# Mutating a nanobody against a PqqD family protein

The target is a PqqD family protein from Enterococcus: MKLNKAISYEKLGNTIYLSSDEGIFLLENEVATYIFDLLTKEQTIKEIKLKVKEKFSHANELTKEGTDLFIENFLTDLSKRSIVC

The starting nanobody, numbered sequentially along its chain: EVQLVESGGGLVQPGGSLRLSCAASGFTITASTIIGWVRRAPGKGEELVAYIYQWRGKTWYADSVKGRFTISADISKNTAYLQMNSLRVEDTAVYYCARMVSLGTGHTMMPYWGQGTLVTVSS

Predicted complex (target, then binder):
């Protein structure tokens, strides 16, 4: 999966502004913005999960399953909104 | 049905002021609602001007309008505002109110655009 070519985006400091014909979205979550950057190229869900866990492998990690669930739900939401294809 | 209706646009001289209103219907503006103003000038594409996220009292302004424009919302009137002071010719644009959606929060809210109101700043 990767970003839909119809989506325009701009980085506004730590926030990503997404513009589409259907509306405006903001990304402010640090994990979400990292996943968005990965999706500028074709990625599998497995690759995204591995890269996120590597990038955010701090000692304050709660559960690996909780991180996987966040990623799955986030990517599903992006797909539902046609932000990714 | 969700609607955003902008008003308060018009012709003003440089240095003047205008107050834009964005009346919402079909949903209630709450502290968790993100309302923004976007402008489109001829030949310039869209520019995010300001947004308000009342939940934390968060406001954001484009550098081009900082110190001149103030965004606010009045929940009791279900309306957002953009106070525009010290207007310049380059502020000339159609101004759109928008309900914006923050992704990665688990919310299923849909974004929405208003119809637009014209602001012309001309000497």
């Amino acid at each position: 999966m990767k970003l839909n070519k119809a989506i325009s985006y701009e980085k506004l400091g730590n926030t990503i502004y997404l513009s589409s014909d259907e509306g405006i979205f903001l990304l402010e979550n640090e994990v979400a913005t990292y996943i968005f950057d990965l999706l500028t190229k074709e990625q599998t869900i497995k690759e995204i999960k591995l890269k996120v866990k590597e990038k955010f492998s701090h000692a304050n990690e709660l559960t690996k399953e909780g991180t996987d669930l966040f990623i799955e739900n986030f990517l599903t939401d992006l797909s539902k909104r046609s932000i990714v294809c | 049905e969700v609607q955003l209706v902008e008003s308060g646009g018009g012709l003003v001289q440089p240095g003047g002021s205008l107050r834009l209103s964005c009346a919402a219907s079909g949903f209630t503006i709450t502290a968790s609602t993100i309302i923004g103003w976007v402008r489109r000038a001829p030949g310039k594409g869209e520019e995010l001007v300001a947004y308000i996220y009342q939940w934390r009292g968060k406001t954001w302004y484009a550098d081009s309008v900082k110190g001149r424009f103030t965004i606010s919302a009045d929940i009791s009137k279900n309306t957002a505002y953009l106070q525009m002071n010290s207007l310049r010719v380059e502020d000339t644009a159609v101004y759109y109110c928008a309900r914006m959606v923050s992704l990665g929060t688990g919310h299923t809210m849909m974004p929405y655009w208003g119809q637009g109101t014209l602001v012309t700043v001309s000497s």

Every structure and every change in binding described here comes from computation, and none has been measured.

## 1. M109D

M109D, in the binder's CDR3, is expected to leave affinity about the same. Aspartate keeps the hydrogen bond that methionine makes to target R81, plausibly because it comes from the backbone. Elsewhere, binder K58 gains a hydrogen bond to target T15, while binder H107 loses its bond to target R81. The starting design remains the incumbent, the best so far.

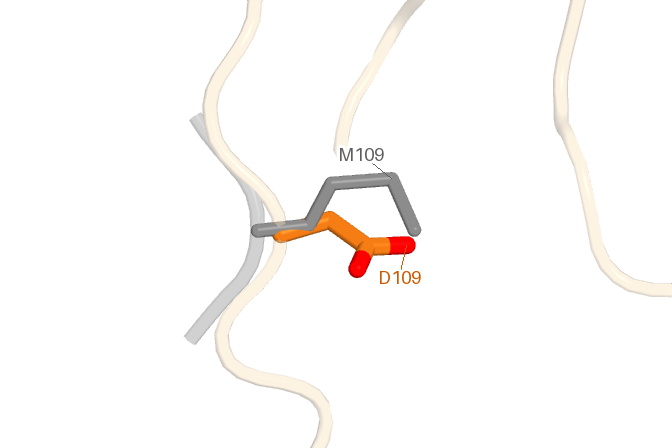
M109D, with the old side chain gray and the new one orange; target residues, blue in close-ups, are too distant to appear here. These views use one predicted model apiece and draw its polar contacts as dashes; some don't hold up in repeat predictions, and the text doesn't count them.

## 2. L103F

With L103F in CDR3, the candidate is predicted to bind much more weakly. Leucine lies against target F25, L27 and R81, and its backbone hydrogen-bonds to that of target L26. Phenylalanine yields no reliable model of the complex. Both side chains are hydrophobic, so the larger, rigid ring may simply be a poor fit.

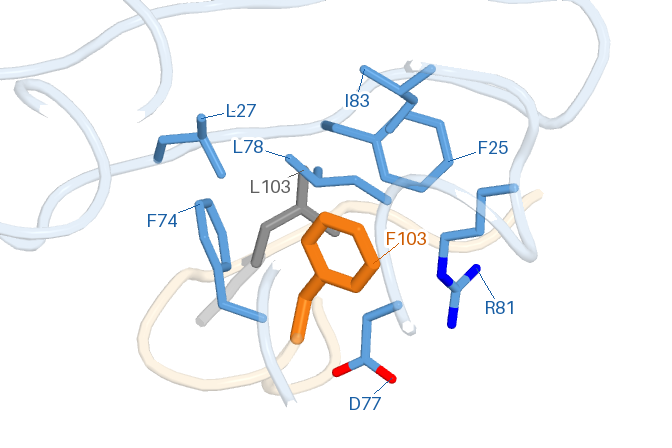
L103F among target F25, L27, F74, D77, L78, R81 and I83.

## 3. M109Q

The predicted effect of M109Q is neutral, and the incumbent stays. The backbone hydrogen bond to target R81 survives, although the one from binder H107 is again lost. Hydrophobic, acidic and neutral polar residues fare alike at position 109, suggesting that its side chain contributes little.

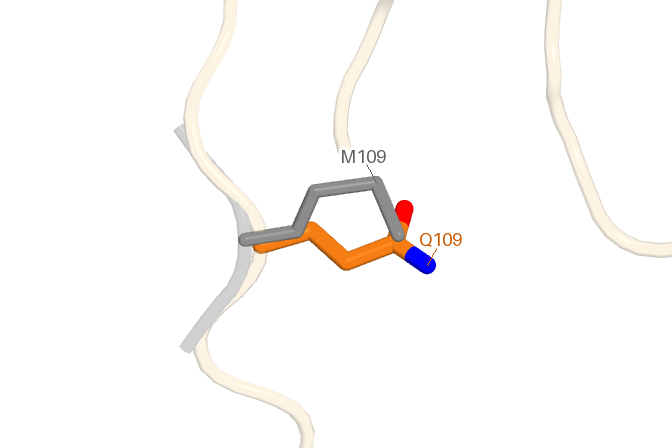
M109Q, with no target residue near enough to draw.

## 4. A98L

A98L, at the base of CDR3, is expected to reduce affinity sharply. Alanine only grazes target I24, and with leucine the binder cannot be placed with confidence. A larger side chain may crowd the base of the loop: a light contact need not mean there is room to fill.

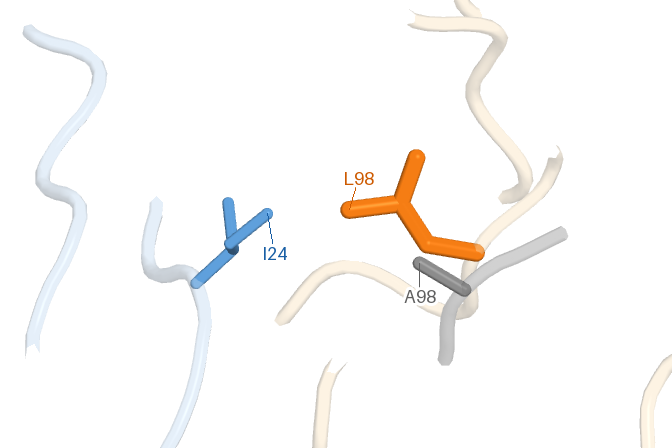
A98L beside target I24.

## 5. Y51I

The CDR2 mutation Y51I has a strongly negative predicted effect. Tyrosine rests against L26 on a target strand, whereas the isoleucine candidate has no dependable bound structure. A shorter, branched side chain probably cannot reproduce the reach and flat face of the ring.

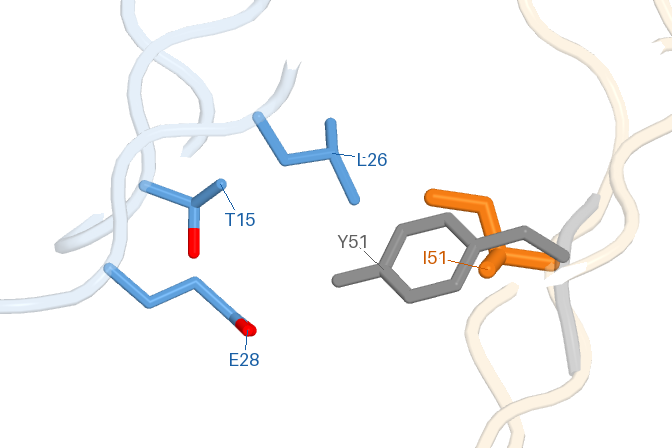
Y51I laid onto the incumbent's pose, with target T15, L26 and E28.

## 6. Y51F+L103E+T108S+P111L

Combining Y51F+L103E+T108S+P111L is predicted to weaken binding greatly. In the incumbent, Y51 meets target L26, L103 meets target F25, L27 and R81, T108 brushes target R81, and P111 covers target G23 and F25. The candidate's contacts are uncertain. A charge in the largely hydrophobic surroundings of position 103 could be costly, but no mutation can be singled out.

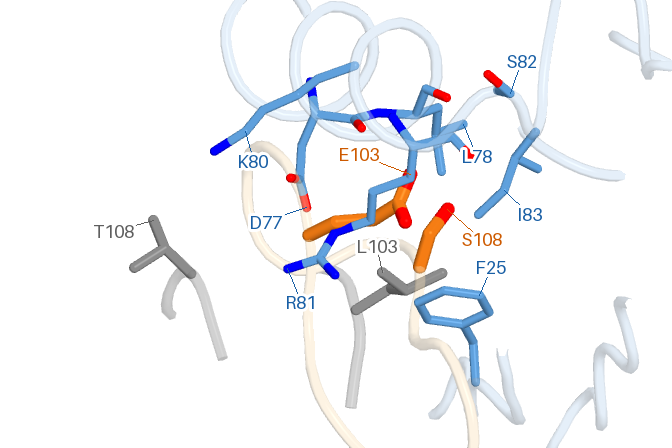
L103E and T108S laid onto the incumbent's pose, near target F25, D77, L78, R81 and I83.

## 7. H107S

With H107S in CDR3, the candidate is predicted to bind much more tightly and becomes the incumbent. Histidine and serine both hydrogen-bond through their backbone to target R81. Binder W113, in the framework, gains a hydrogen bond to the backbone of target S20, while binder M100 loses its packing against target Y17. These shifts do not readily explain so large a gain; perhaps a small polar side chain lets the loop settle more favorably.

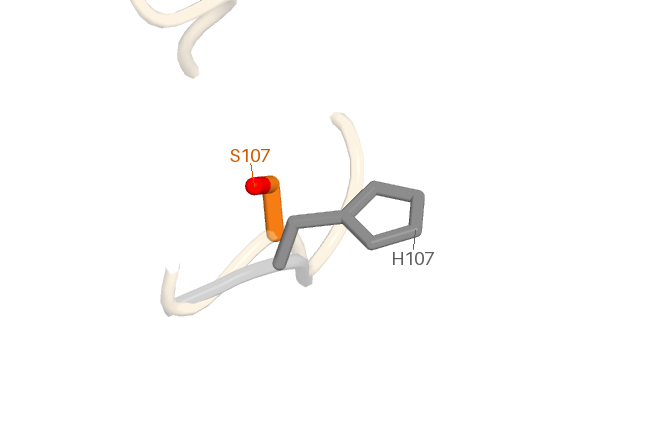
H107S, with no target residue within drawing distance.

## 8. S102L

S102L, also in CDR3, is expected to enhance affinity and joins H107S in the incumbent. Serine hardly reaches target L26 and E28, while leucine packs against both. The gain probably comes from covering more nonpolar surface, which even a glutamate offers along the carbon stem of its side chain.

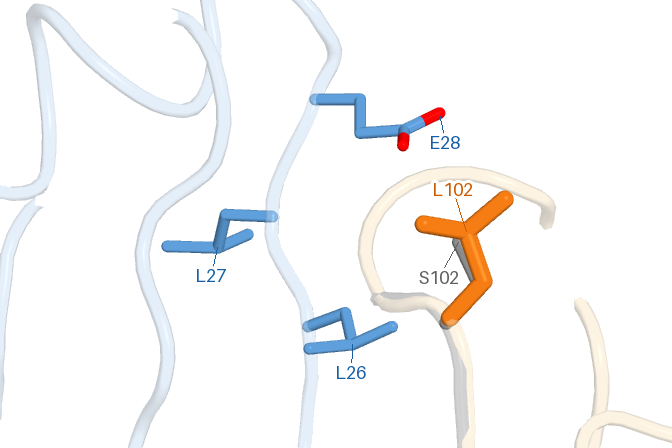
S102L beside target L26, L27 and E28.

## 9. G104Y

The predicted effect of G104Y in CDR3 is strongly negative. Glycine makes only glancing contact with F70 and F74 on a target helix. An aromatic partner might seem to suit those rings, but no convincing complex emerges with tyrosine. It may be too bulky for this part of the loop.

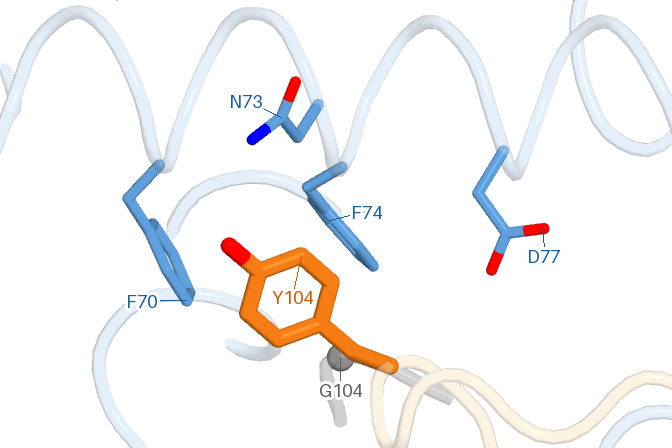
G104Y with target F70, N73, F74 and D77.

## 10. T108D

T108D in CDR3 makes no appreciable difference to predicted affinity and is not adopted. Threonine and aspartate alike only skim target R81. No salt bridge appears, so placing an acid near an arginine does not ensure that they pair.

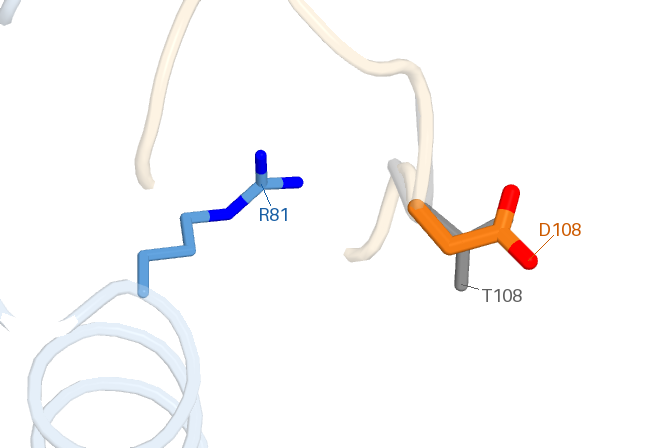
T108D near target R81.

## 11. L102Y+S107D+T108V+M109F

The CDR3 set L102Y+S107D+T108V+M109F is expected to reduce affinity greatly. Yet the mutated positions keep their contacts: 102 with target L26 and E28, 107 and 109 through backbone hydrogen bonds to target R81, and 108 lightly with that arginine. Binder L103 trades target L27 for L18, and binder P111 gains target E22. These changes neither explain the size of the loss nor identify the mutation responsible.

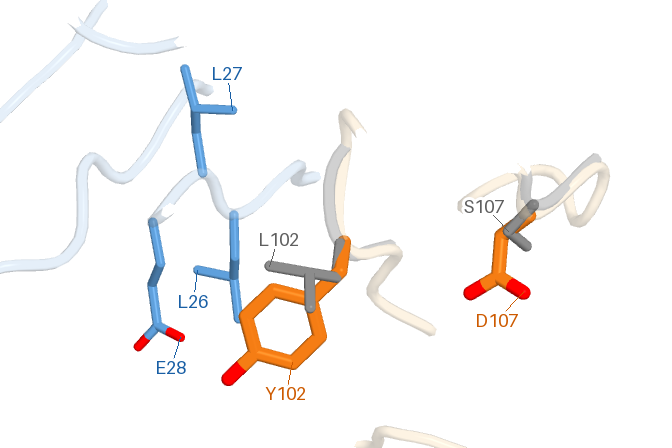
L102Y and S107D, with target L26, L27 and E28.

## 12. K58E+A98G+R99Y+L102F

Carrying K58E+A98G+R99Y+L102F, the candidate is predicted to bind far more weakly. In the incumbent, K58 in CDR2 forms a salt bridge with target E28, A98 and R99 graze target I24, and L102 lies against target L26 and E28. How the candidate would sit is unclear. Reversing the charge at 58 could repel target E28, although that mutation is not tested alone.

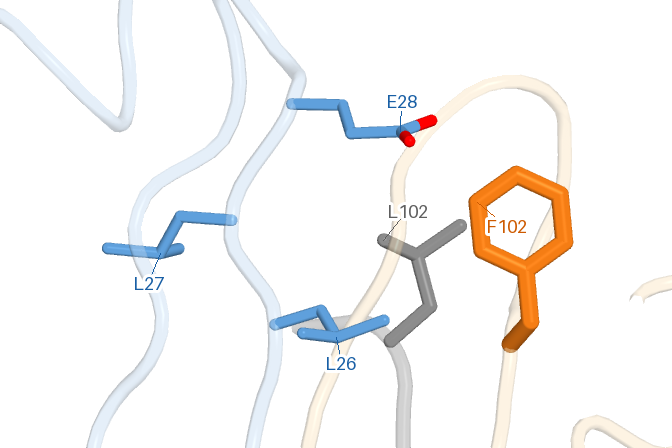
L102F laid onto the incumbent's pose, beside target L26, L27 and E28.

## 13. G104A

G104A has a large negative predicted effect. Glycine's faint contact with target F70 and F74 gives way to a complex that cannot be modelled reliably. Alanine adds only a methyl group and restricts the backbone somewhat; the contacts do not show why this costs so much in the incumbent's loop.

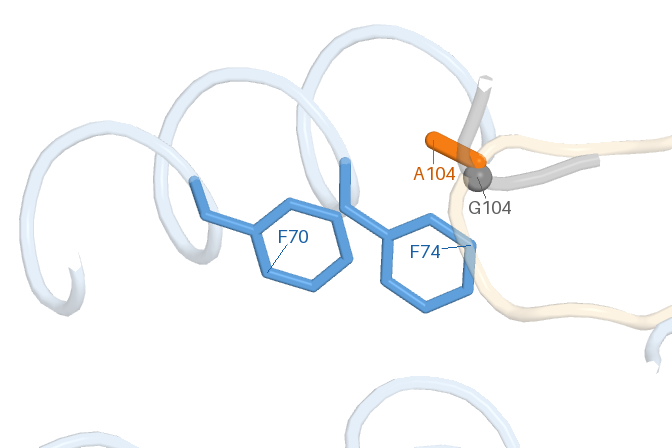
G104A laid onto the incumbent's pose, with target F70 and F74.

## 14. M100Q

M100Q in CDR3 is expected to reduce affinity substantially. Methionine nestles against I24 and L26 on a target strand, and glutamine leaves the binder without a trustworthy placement. The side chains are similar in length, which suggests that this hydrophobic patch disfavors the polar amide.

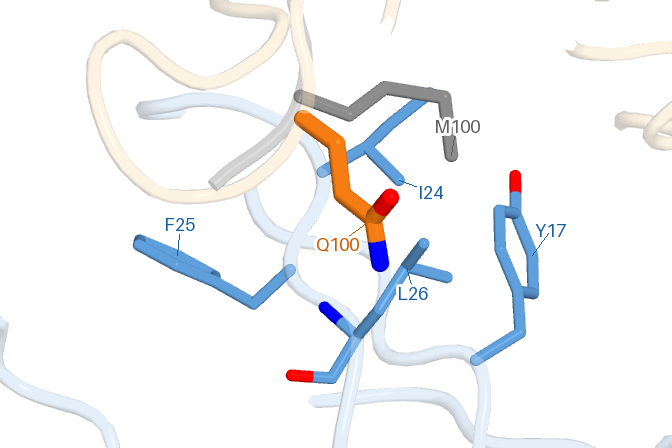
M100Q laid onto the incumbent's pose, with target Y17, I24, F25 and L26.

## 15. P111N

Much weaker binding is predicted for P111N, near the end of CDR3. Proline sits against target G23 and F25, while asparagine's contacts cannot be assigned with confidence. Proline both supplies a compact nonpolar surface and constrains the backbone, and losing either property could matter.

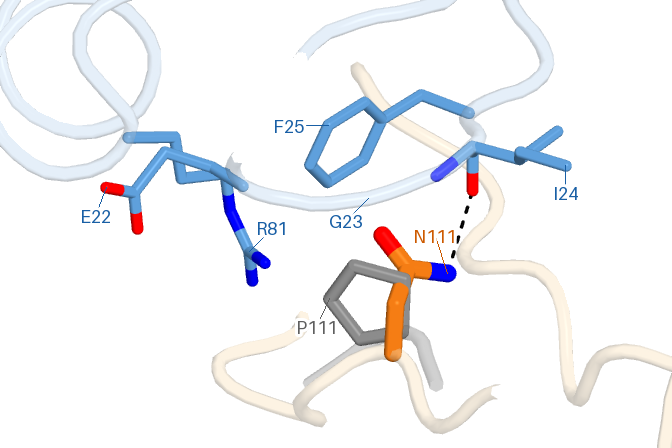
P111N with target E22, G23, I24, F25 and R81.

## 16. S107G

For S107G, the predicted effect is strongly negative. The backbone hydrogen bond to target R81 fades to a slight touch, and binder L103 loses its packing against target L27 and I83. Glycine's flexibility may loosen the loop, which would explain how a side chain matters even where the contact belongs to the backbone.

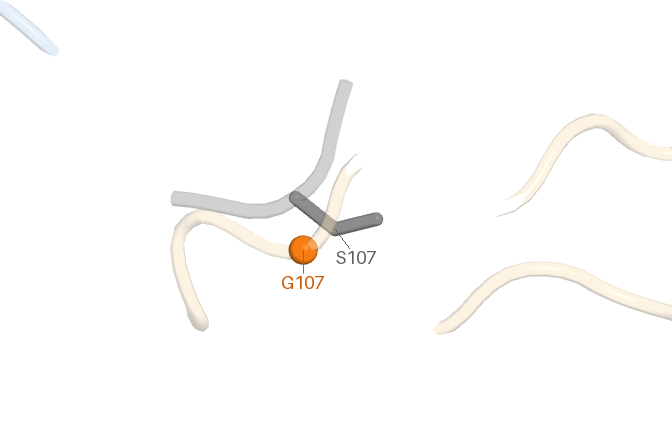
S107G, with no target residue close enough to show.

## 17. Y51F+L103W+S107T+P111M

Together, Y51F+L103W+S107T+P111M are expected to reduce affinity steeply. In the incumbent, Y51 contacts target L26, L103 contacts target F25, L27, R81 and I83, S107 bonds to target R81, and P111 covers target G23 and F25. No credible arrangement is found for the candidate. Crowding by tryptophan would agree with L103F, but any of the mutations could contribute.

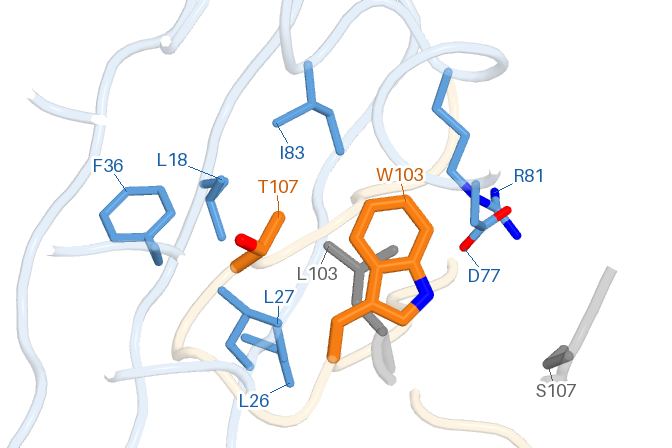
L103W and S107T laid onto the incumbent's pose, with target L18, L26, L27, F36, D77, R81 and I83.

## 18. R56K+K58V+T108N+P111D

The candidate with R56K+K58V+T108N+P111D is predicted to bind much more weakly. The incumbent's R56 and K58, both in CDR2, form salt bridges with target E28, its T108 skims target R81, and its P111 rests on target G23 and F25. The new geometry is unresolved. Valine cannot form a salt bridge, and aspartate brings charge to a nonpolar contact; both are plausible costs that cannot be separated here.

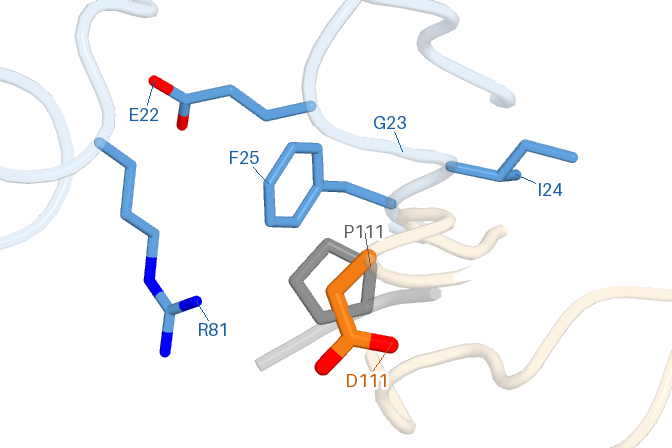
P111D laid onto the incumbent's pose, near target E22, G23, I24, F25 and R81.

## 19. G104A+T108D+M109D+M110R

G104A+T108D+M109D+M110R, all in CDR3, has a positive predicted effect, and the whole set enters the incumbent. Alanine now packs against target F70 and F74, which glycine scarcely reaches. Binder D109 retains the backbone hydrogen bond to target R81, positions 108 and 110 still only brush that arginine, and binder L103 loses contact with target L27.

The added hydrophobic packing may help, but G104A alone is strongly unfavorable. T108D and M109D are each neutral alone, the latter in the starting design, and M110R is never isolated. The benefit therefore seems to depend on the combination, perhaps because the other mutations help the loop accommodate alanine.

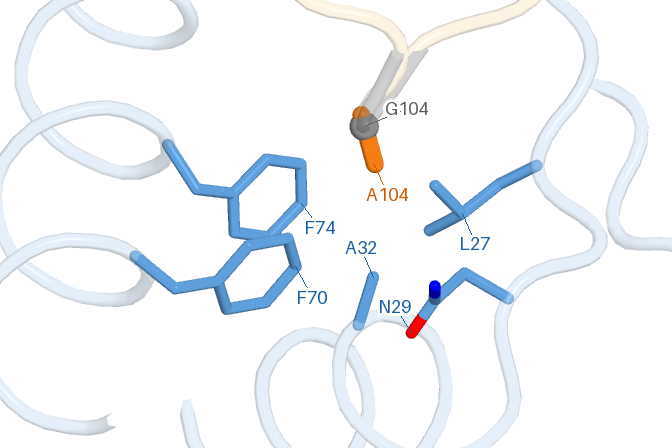
G104A with target L27, N29, A32, F70 and F74.

## The resulting design

The best design overall is candidate 19, which carries S102L+G104A+H107S+T108D+M109D+M110R. It is predicted to bind much more tightly than the starting nanobody, and its interface is modelled with confidence.

Its sequence is: EVQLVESGGGLVQPGGSLRLSCAASGFTITASTIIGWVRRAPGKGEELVAYIYQWRGKTWYADSVKGRFTISADISKNTAYLQMNSLRVEDTAVYYCARMVLLATGSDDRPYWGQGTLVTVSS

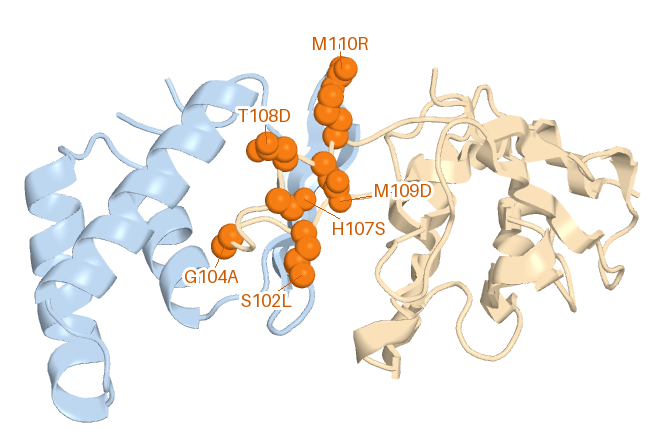
The whole final complex, with the target pale blue, the binder pale orange and the side chains that differ from the start as orange spheres.

## What this target wants from a binder

The predictions favor a CDR3 that pairs with a target strand, the backbones of binder V101 and L103 hydrogen-bonding along target I24 to L26. Nonpolar binder side chains surround this pairing: methionine at 100, valine at 101, leucine at 102 and 103, and proline at 111. Binder positions 107 and 109 hold target R81 through their backbones. Serine is preferred at 107, whereas 108 and 109 accept some variety. Alanine at 104 reaches target F70 and F74, but is favored only alongside binder D108, D109 and R110.

Outside CDR3, the models favor keeping binder Y51 against target L26, and they pair the positive binder residues R56 and K58 with target E28. Binder I34, E46, L48, W60 and W113 also make contacts, although, like V101, they are never varied.

The predictions argue against extra bulk at binder positions 98 and 103, tyrosine at 104, isoleucine at 51, polar amides at 100 and 111, and glycine at 107. Removing the positive charge at 58 also looks risky, though that evidence comes only from combined mutations.